Nanobody variants against a YbaB/EbfC family protein

The starting design is a 113-residue nanobody that sits against two helices and an adjoining strand of its target, a YbaB/EbfC family nucleoid-associated protein from Aestuariivivens sediminis. All structures and binding changes here are computed, and none is measured.

Target sequence: MFGDMMSMMGKLKETQKKVEETKRCLDTISINALSDDGNIKITITANRIIKDIDINDSLLQDKVQLEKDLIFTLNKAIEQATKVNETELAAVAKEGLPNIPGLDMFK

Starting design: DVQLQASGGGSVQAGGSLRLSCVASQNISNLSLTGWYRQVPGSQRERVALIMTAPKRQAGSVEGRFTISRDNAKNSIYLQMNNLKPEDSAVYYCRAYFNDYYWGQGTQVTVSS

Structure prediction before any mutation:
């Protein structure tokens, strides 16, 4: 009993380290989001840190359209980054779980 | 858009080795989250190995028997599988990320007792 708890705590601690390491590595994963016409490109990390915004000069003459397309593209970037972030963190957390019969059947 | 072509599967006896290859249609230095997954019928795909920028990762279920690597000159991602067990029989898929997740076509690995 006590030895099993110490072994489980050791596995949980190792998993926590892998999760933290994965979070750091996600800063190196770049995601590009484009507006529908390609005139806005946003580069964001998988931790949702914006690295770059590239706006085609043609949009600078139409403030309303620029703001509308920027909001859309920013939200698209955040959604894509969130998908990657959650996918990779869930995967590493799952790999650290103890073998429990039937666990994979639920997911 | 990225196309991935997985190959190198086949039949081997338990304890044998295989090397899977995945050739990318784009420079693999632009790809991230490159990895290998496997699937038996009726189950979800299971991650077997992953390269983030660093470190390399393996799933615990393969217990250090598999090694993932990249060769930028050949635009390829490899999975070296040693000491194969019948439980390793599955369709193996490579995966990469470039603005979305892309999957290769599967390659069958069959391990006989």
């Amino acid at each position: 009993m006590f030895g099993d708890m110490m072994s489980m705590m050791g596995k949980l601690k190792e998993t926590q380290k892998k999760v933290e390491e994965t979070k750091r590595c996600l800063d190196t994963i770049s995601i590009n989001a484009l507006s529908d016409d390609g005139n806005i490109k946003i580069t964001i990390t998988a931790n949702r840190i914006i690295k770059d915004i590239d706006i085609n000069d043609s949009l600078l003459q139409d403030k309303v359209q620029l703001e509308k397309d920027l909001i859309f593209t920013l939200n698209k970037a955040i959604e894509q980054a969130t998908k990657v972030n959650e996918t990779e963190l869930a995967a590493v957390a799952k790999e650290g779980l103890p073998n429990i019969p039937g666990l994979d059947m639920f997911k | 858009d990225v196309q991935l072509q997985a190959s190198g599967g086949g039949s081997v006896q338990a304890g044998g080795s295989l090397r899977l290859s995945c050739v990318a249609s784009q420079n693999i230095s632009n790809l991230s989250l490159t990895g290998w997954y496997r699937q038996v019928p009726g189950s979800q795909r299971e991650r077997v190995a992953l390269i983030m920028t660093a470190p390399k990762r393996q799933a615990g279920s393969v217990e250090g028997r598999f090694t993932i690597s990249r060769d930028n000159a050949k635009n390829s991602i490899y999975l070296q599988m040693n000491n194969l067990k019948p439980e390793d029989s599955a369709v193996y898929y490579c995966r990469a990320y470039f603005n979305d997740y892309y999957w290769g076509q599967g390659t069958q690995v069959t391990v006989s007792s």

Numbering runs sequentially along each chain, without an antibody scheme. The binder's CDR2 lies along the target's Glu21 to Thr28, while CDR3 covers Ile31, Asn32 and the helix from Lys83 to Glu88. Binder Arg47, in the framework, and Arg95, in CDR3, both form salt bridges with target Glu88. Below, changed residues belong to the binder and the residues they contact belong to the target.

1. The changes are P55L in CDR2, where proline packs against Glu21, and F98L in CDR3, where phenylalanine has no steady contact. Modelled with the target, this variant is seemingly a stronger binder and becomes the running best. Leu55 keeps Glu21 and adds Cys25, while Leu98 stays out of contact. The longer hydrophobic side chain at 55 plausibly covers more helix, though neither change is tested alone.

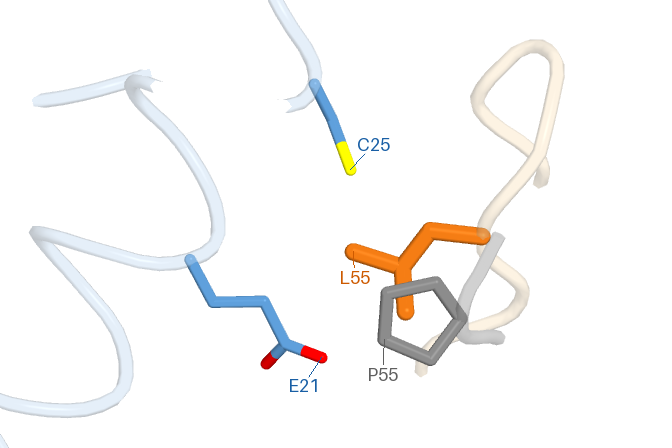
P55L beside target Glu21 and Cys25, with the old side chain gray, the new one orange and target residues blue. Throughout, dashed lines are the polar contacts of just the one model drawn; the text follows the consensus of the predictions, so the two can differ.

2. This variant combines L50K, T53S, R57Y and Y97F. In CDR2, Leu50 grazes Glu88, Thr53 hydrogen-bonds to Thr28, and Arg57 pairs with Glu21, bonds to Thr22 and packs on Lys18 and Val92. Tyr97 rests on Ile31 and Val84. The changes leave the predicted hold far looser than the running best's. Lys50 gains a salt bridge with Glu88, Ser53 and Phe97 keep their partners, and Tyr57 turns to Glu95. Leaving the Lys18 and Val92 patch may cost more than the new bridge repays.

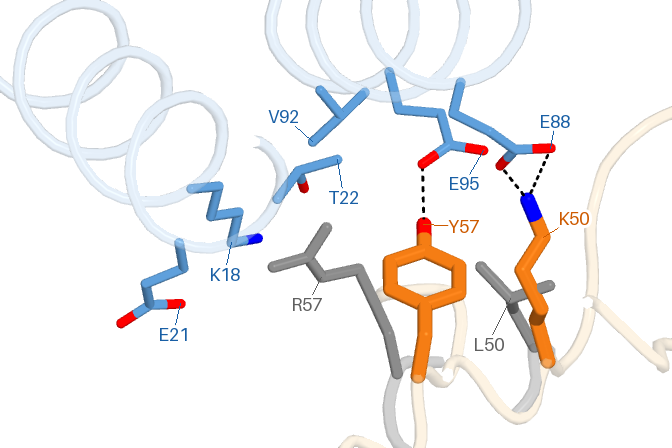
R57Y and L50K with target Lys18, Glu21, Thr22, Glu88, Val92 and Glu95.

3. R57Y comes with Y97P and Y101D. Arg57 and Tyr97 sit as before, and CDR3's Tyr101 packs on Val84 and Thr87 and hydrogen-bonds to Glu88. The short version: likely much worse binding. The binder docks differently, with Tyr57 on Ile29 and neither Pro97 nor Asp101 in steady contact. Stripping both rings from around Val84 probably removes a hydrophobic anchor.

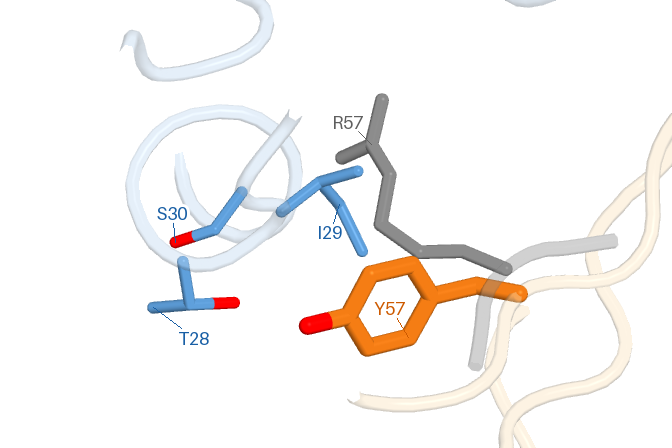
R57Y with target Thr28, Ile29 and Ser30, the two designs superposed.

4. The changes are S32N, R57L and Q58T. Ser32 in CDR1 brushes Ile29, Arg57 bridges to Glu21 amid its other contacts, and Gln58 has no steady partner. Think of this set as a predicted upgrade, and the new running best. Leu57 packs on Lys18, the Thr58 backbone hydrogen-bonds to it, and binder Asn32 still only brushes Ile29. Binder Arg47, Met52 and Ala59 gain packing on Ala91, Glu88 and Glu95, respectively. The Glu21 bridge appears dispensable, perhaps because a compact leucine lets the loop settle closer.

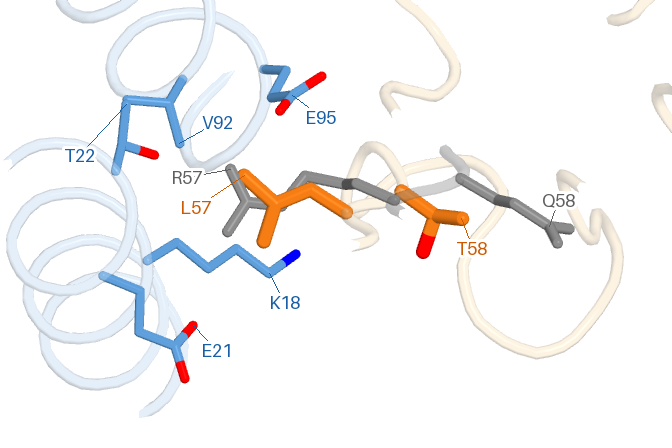
R57L and Q58T with target Lys18, Glu21, Thr22, Val92 and Glu95.

5. Here T58S, A59M, R95Q and Y97R replace residues that contact Lys18, Glu95, Glu88 and the Ile31/Val84 patch, respectively. Introducing them sharply decreases predicted affinity. In a different pose, the first three have no steady contact, and Arg97 lies on Cys25, near the like charge of Arg24. Losing the Glu88 salt bridge and putting a charge at a hydrophobic patch are both plausible causes.

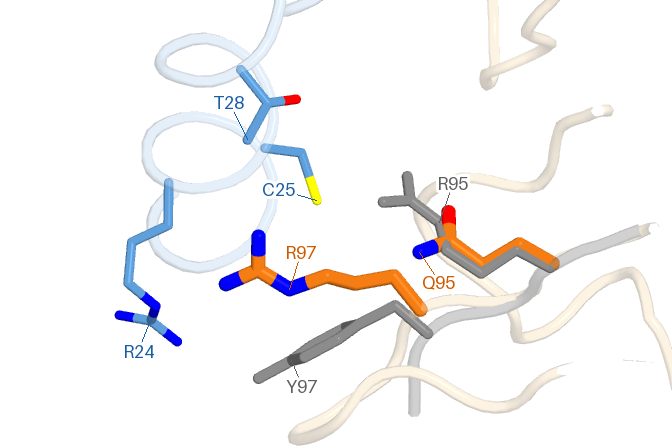
Y97R and R95Q with target Arg24, Cys25 and Thr28, the two designs superposed.

6. This variant carries L33F, L50V, L57G and N99V. Leu33 packs on Glu88, Leu50 grazes it, Leu57 packs on Lys18, and Asn99 hydrogen-bonds to the backbone of target Asn32. The modelled variant is seemingly a far weaker binder. No reliable pose emerges, so contacts cannot explain the result, although glycine has no side chain to pack and valine none that can hydrogen-bond.

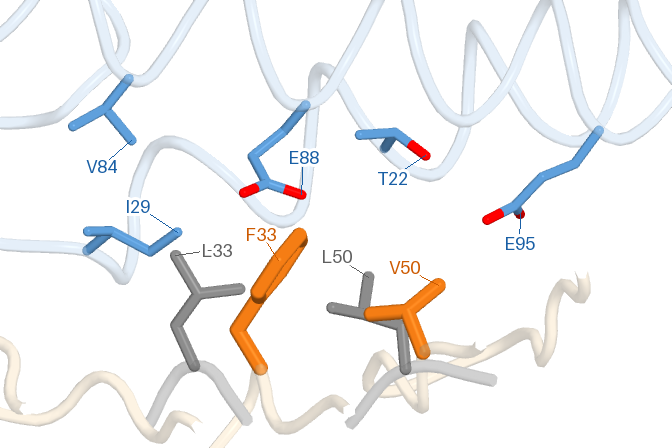
L33F and L50V with target Thr22, Ile29, Val84, Glu88 and Glu95.

7. L33S replaces the leucine on Glu88, and A54G an alanine with no steady contact. The pair leaves the predicted hold looser than the running best's. Ser33 hydrogen-bonds to Glu88, Gly54 grazes Cys25, and binder Asn32 gains contacts with Thr28 and Ile29. However, binder Thr53 loses its bond to Thr28 and Asp100 its salt bridge with Lys83, indirect losses that may outweigh the gains.

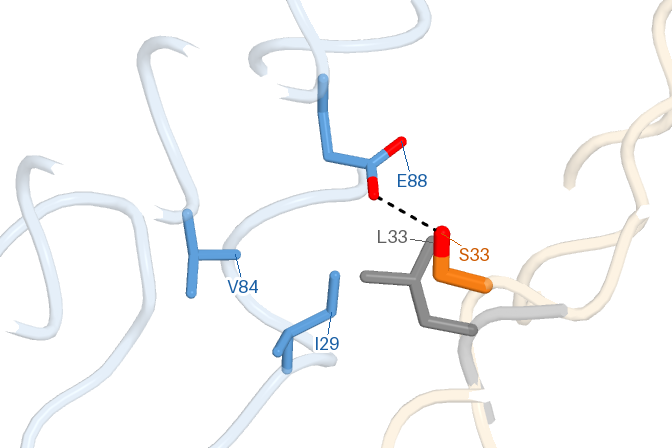
L33S with target Ile29, Val84 and Glu88.

8. The changes are T53G, A54G and Y97L. Thr53 packs on and bonds to Thr28, Ala54 has no partner, and Tyr97 covers Ile31 and Val84. In short: likely no change in binding, and the running best stays. Gly53 only skims Thr28 and Ile29, and Leu97 keeps just Val84. New hydrogen bonds from binder Asn99 and Asp100 to Gln80 may compensate.

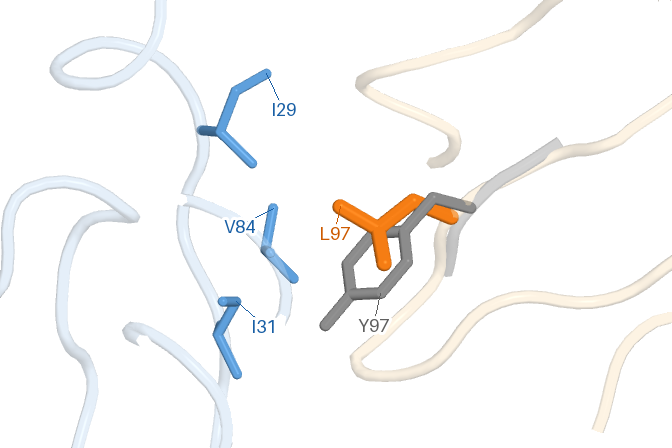
Y97L with target Ile29, Ile31 and Val84.

9. T53V, Y97P, D100Y and Y101I alter the Thr28 contact, both tyrosines around Val84, and the aspartate paired with Lys83. Think of them as a large predicted downgrade. The pose changes, with Val53 moving to Glu88, Ala91 and Val92 and all three new CDR3 residues out of contact. As in variant 3, proline at 97 with Tyr101 gone seems to release CDR3.

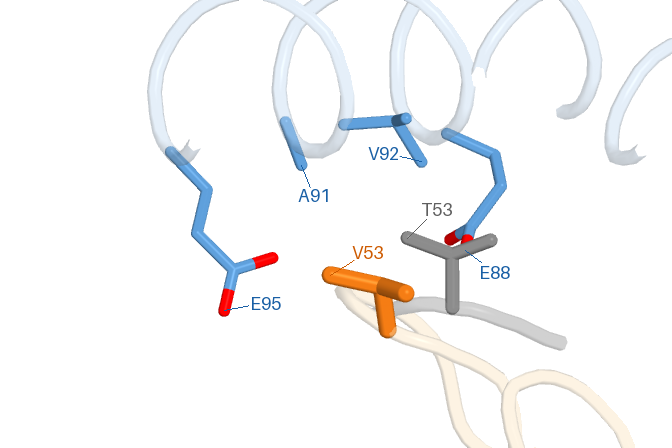
T53V with target Glu88, Ala91, Val92 and Glu95, the two designs superposed.

10. L33E and L50I replace two leucines beside Glu88, the first packed against it and the second barely in reach. Introducing them greatly decreases predicted affinity. The binder reorients, leaving Glu33 skimming Cys25, Thr28 and Ile29, and Ile50 on Ile29. Repulsion between Glu33 and Glu88 is a reasonable guess, though the branched isoleucine could also contribute.

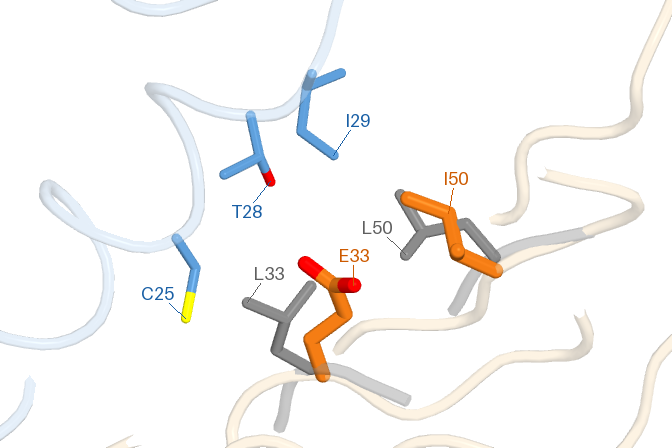
L33E and L50I with target Cys25, Thr28 and Ile29, the two designs superposed.

11. This variant has L50V, L55F and R95S. Leu50 grazes Glu88, Leu55 packs on Glu21 and Cys25, and Arg95 bridges to Glu88. In the model it is seemingly a much weaker binder. There is no trustworthy pose to inspect. Serine cannot supply the salt bridge, but L50V also appears in variant 6, so the cause stays open.

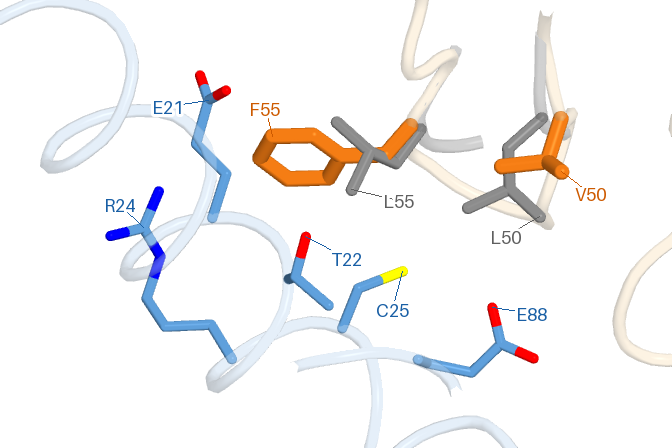
L55F and L50V with target Glu21, Thr22, Arg24, Cys25 and Glu88, the two designs superposed.

12. L33K, L57E, T58Y and D100Q replace residues that contact Glu88, Lys18, Lys18 again and Lys83, respectively. They leave the predicted hold far looser than the running best's. In a new pose, Lys33 lies on Glu21, Thr22 and Cys25, Glu57 lies on Ile29, and the other two lack steady contacts. Two added charges and the lost Lys83 bridge may together disfavor the old arrangement.

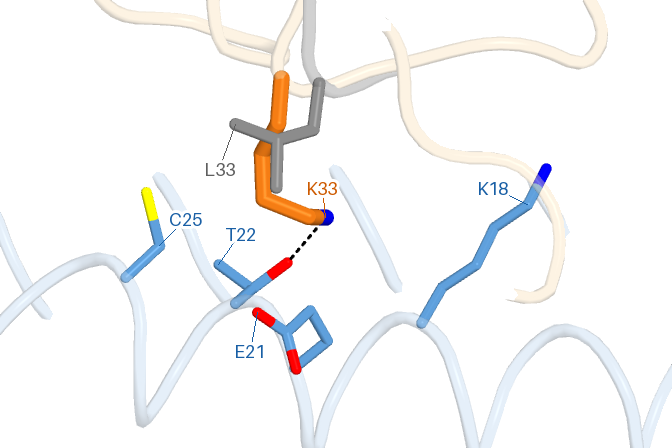
L33K with target Lys18, Glu21, Thr22 and Cys25, the two designs superposed.

13. The changes are N32Q, L33S, T53G and Y97L. Binder Asn32 brushes Ile29, Leu33 packs on Glu88, Thr53 bonds to Thr28, and Tyr97 covers Ile31 and Val84. The short version: likely better binding, and a new running best. Gln32 packs on Ile29 and Ser30 and hydrogen-bonds to the Ser30 backbone. Ser33 and Gly53 make only glancing contact, Leu97 holds Val84, and binder Leu55 and Leu57 add Thr22 and Val92, respectively. The other three changes appeared in variants that did not improve, so glutamine's longer reach to the strand is a plausible contributor, though it is not isolated.

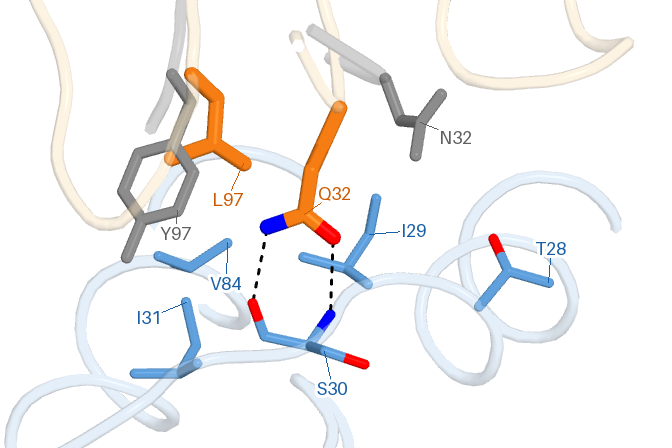
Y97L and N32Q with target Thr28, Ile29, Ser30, Ile31 and Val84.

14. A54S changes a residue without steady contact, and T58Y one that now only grazes Lys18 and Glu95. Think of the pair as neutral for predicted binding; it is not carried forward. Ser54 finds no partner, and Tyr58 bonds to Lys18 through its backbone, suggesting that neither side chain matters much here.

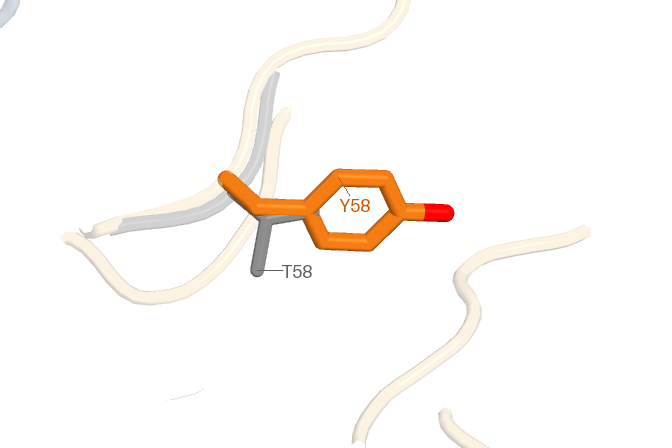
T58Y, with no target residue close enough to be drawn.

15. This variant combines L55K, L57V and D100G. Leu55 covers Glu21, Thr22 and Cys25, Leu57 covers Lys18 and Val92, and Asp100 engages Gln80 and Lys83. Introducing the three sharply decreases predicted affinity. The pose shifts: Lys55 keeps only Cys25, Val57 slides to Glu21 and Cys25, Gly100 loses contact, and binder Arg47 loses its Glu88 bridge. Weakening CDR2 packing and CDR3 charge pairing together probably lets the binder slip.

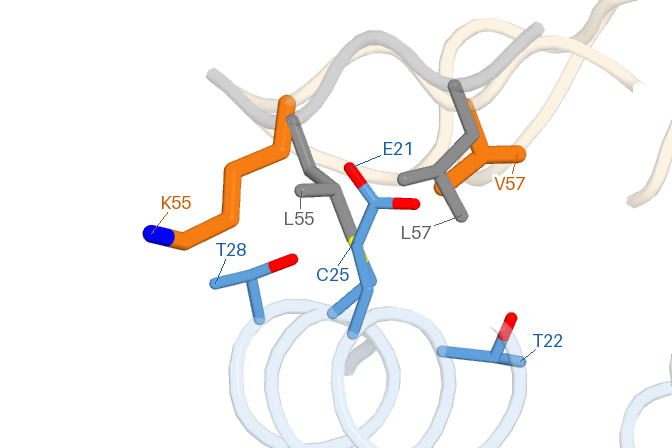
L55K and L57V with target Glu21, Thr22, Cys25 and Thr28, the two designs superposed.

16. The changes are Q32D, T34V and D100E. Gln32 engages Ile29 and Ser30, Thr34 has no steady contact, and Asp100 engages Gln80 and Lys83. The modelled variant is seemingly a weaker binder. Asp32 keeps Ile29 but loses Ser30, while Val34 and Glu100 have no steady partners. Glu100 retains the negative charge, so side-chain length seems to matter too.

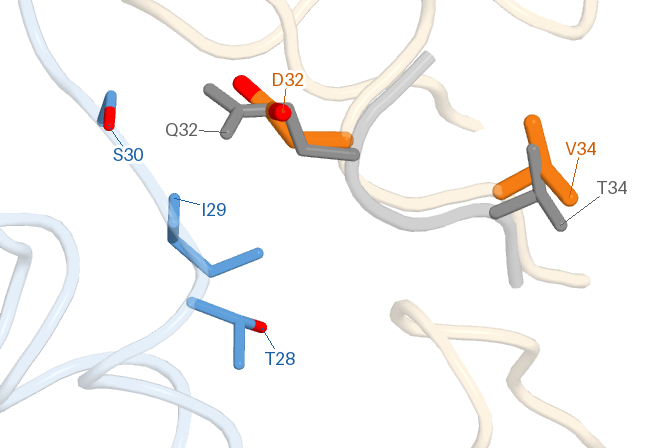
Q32D and T34V with target Thr28, Ile29 and Ser30.

The overall best is variant 13, which has a confidently modelled interface and is predicted to bind far better than the start. It carries S32Q, L33S, T53G, P55L, R57L, Q58T, Y97L and F98L.

Final design: DVQLQASGGGSVQAGGSLRLSCVASQNISNLQSTGWYRQVPGSQRERVALIMGALKLTAGSVEGRFTISRDNAKNSIYLQMNNLKPEDSAVYYCRALLNDYYWGQGTQVTVSS

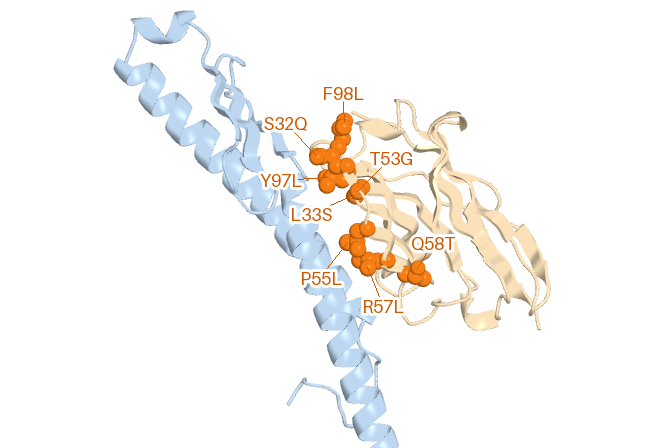
The whole final complex, with the target pale blue, the binder pale orange and side chains that differ from the start as orange spheres.

The predictions favor a binder that surrounds target Glu88 with Arg47, Arg95 and a hydrogen bond from Tyr101. They favor medium-sized hydrophobic side chains along the helices: Met52 and Leu55 around Cys25, Leu57 on Lys18 and Val92, and leucine or tyrosine at 97 on Val84. At the edges, they favor polar groups of suitable length: Gln32 for the Ser30 backbone, Asn99 for target Asn32, and Asp100 for Gln80 and Lys83. Binder positions 53, 54 and 58 appear more tolerant. The predictions disfavor replacing Leu50, Arg95, Asp100 or Tyr101, adding charge at 33, 55 or 97, and placing proline at 97, although each of these was tried only alongside other changes.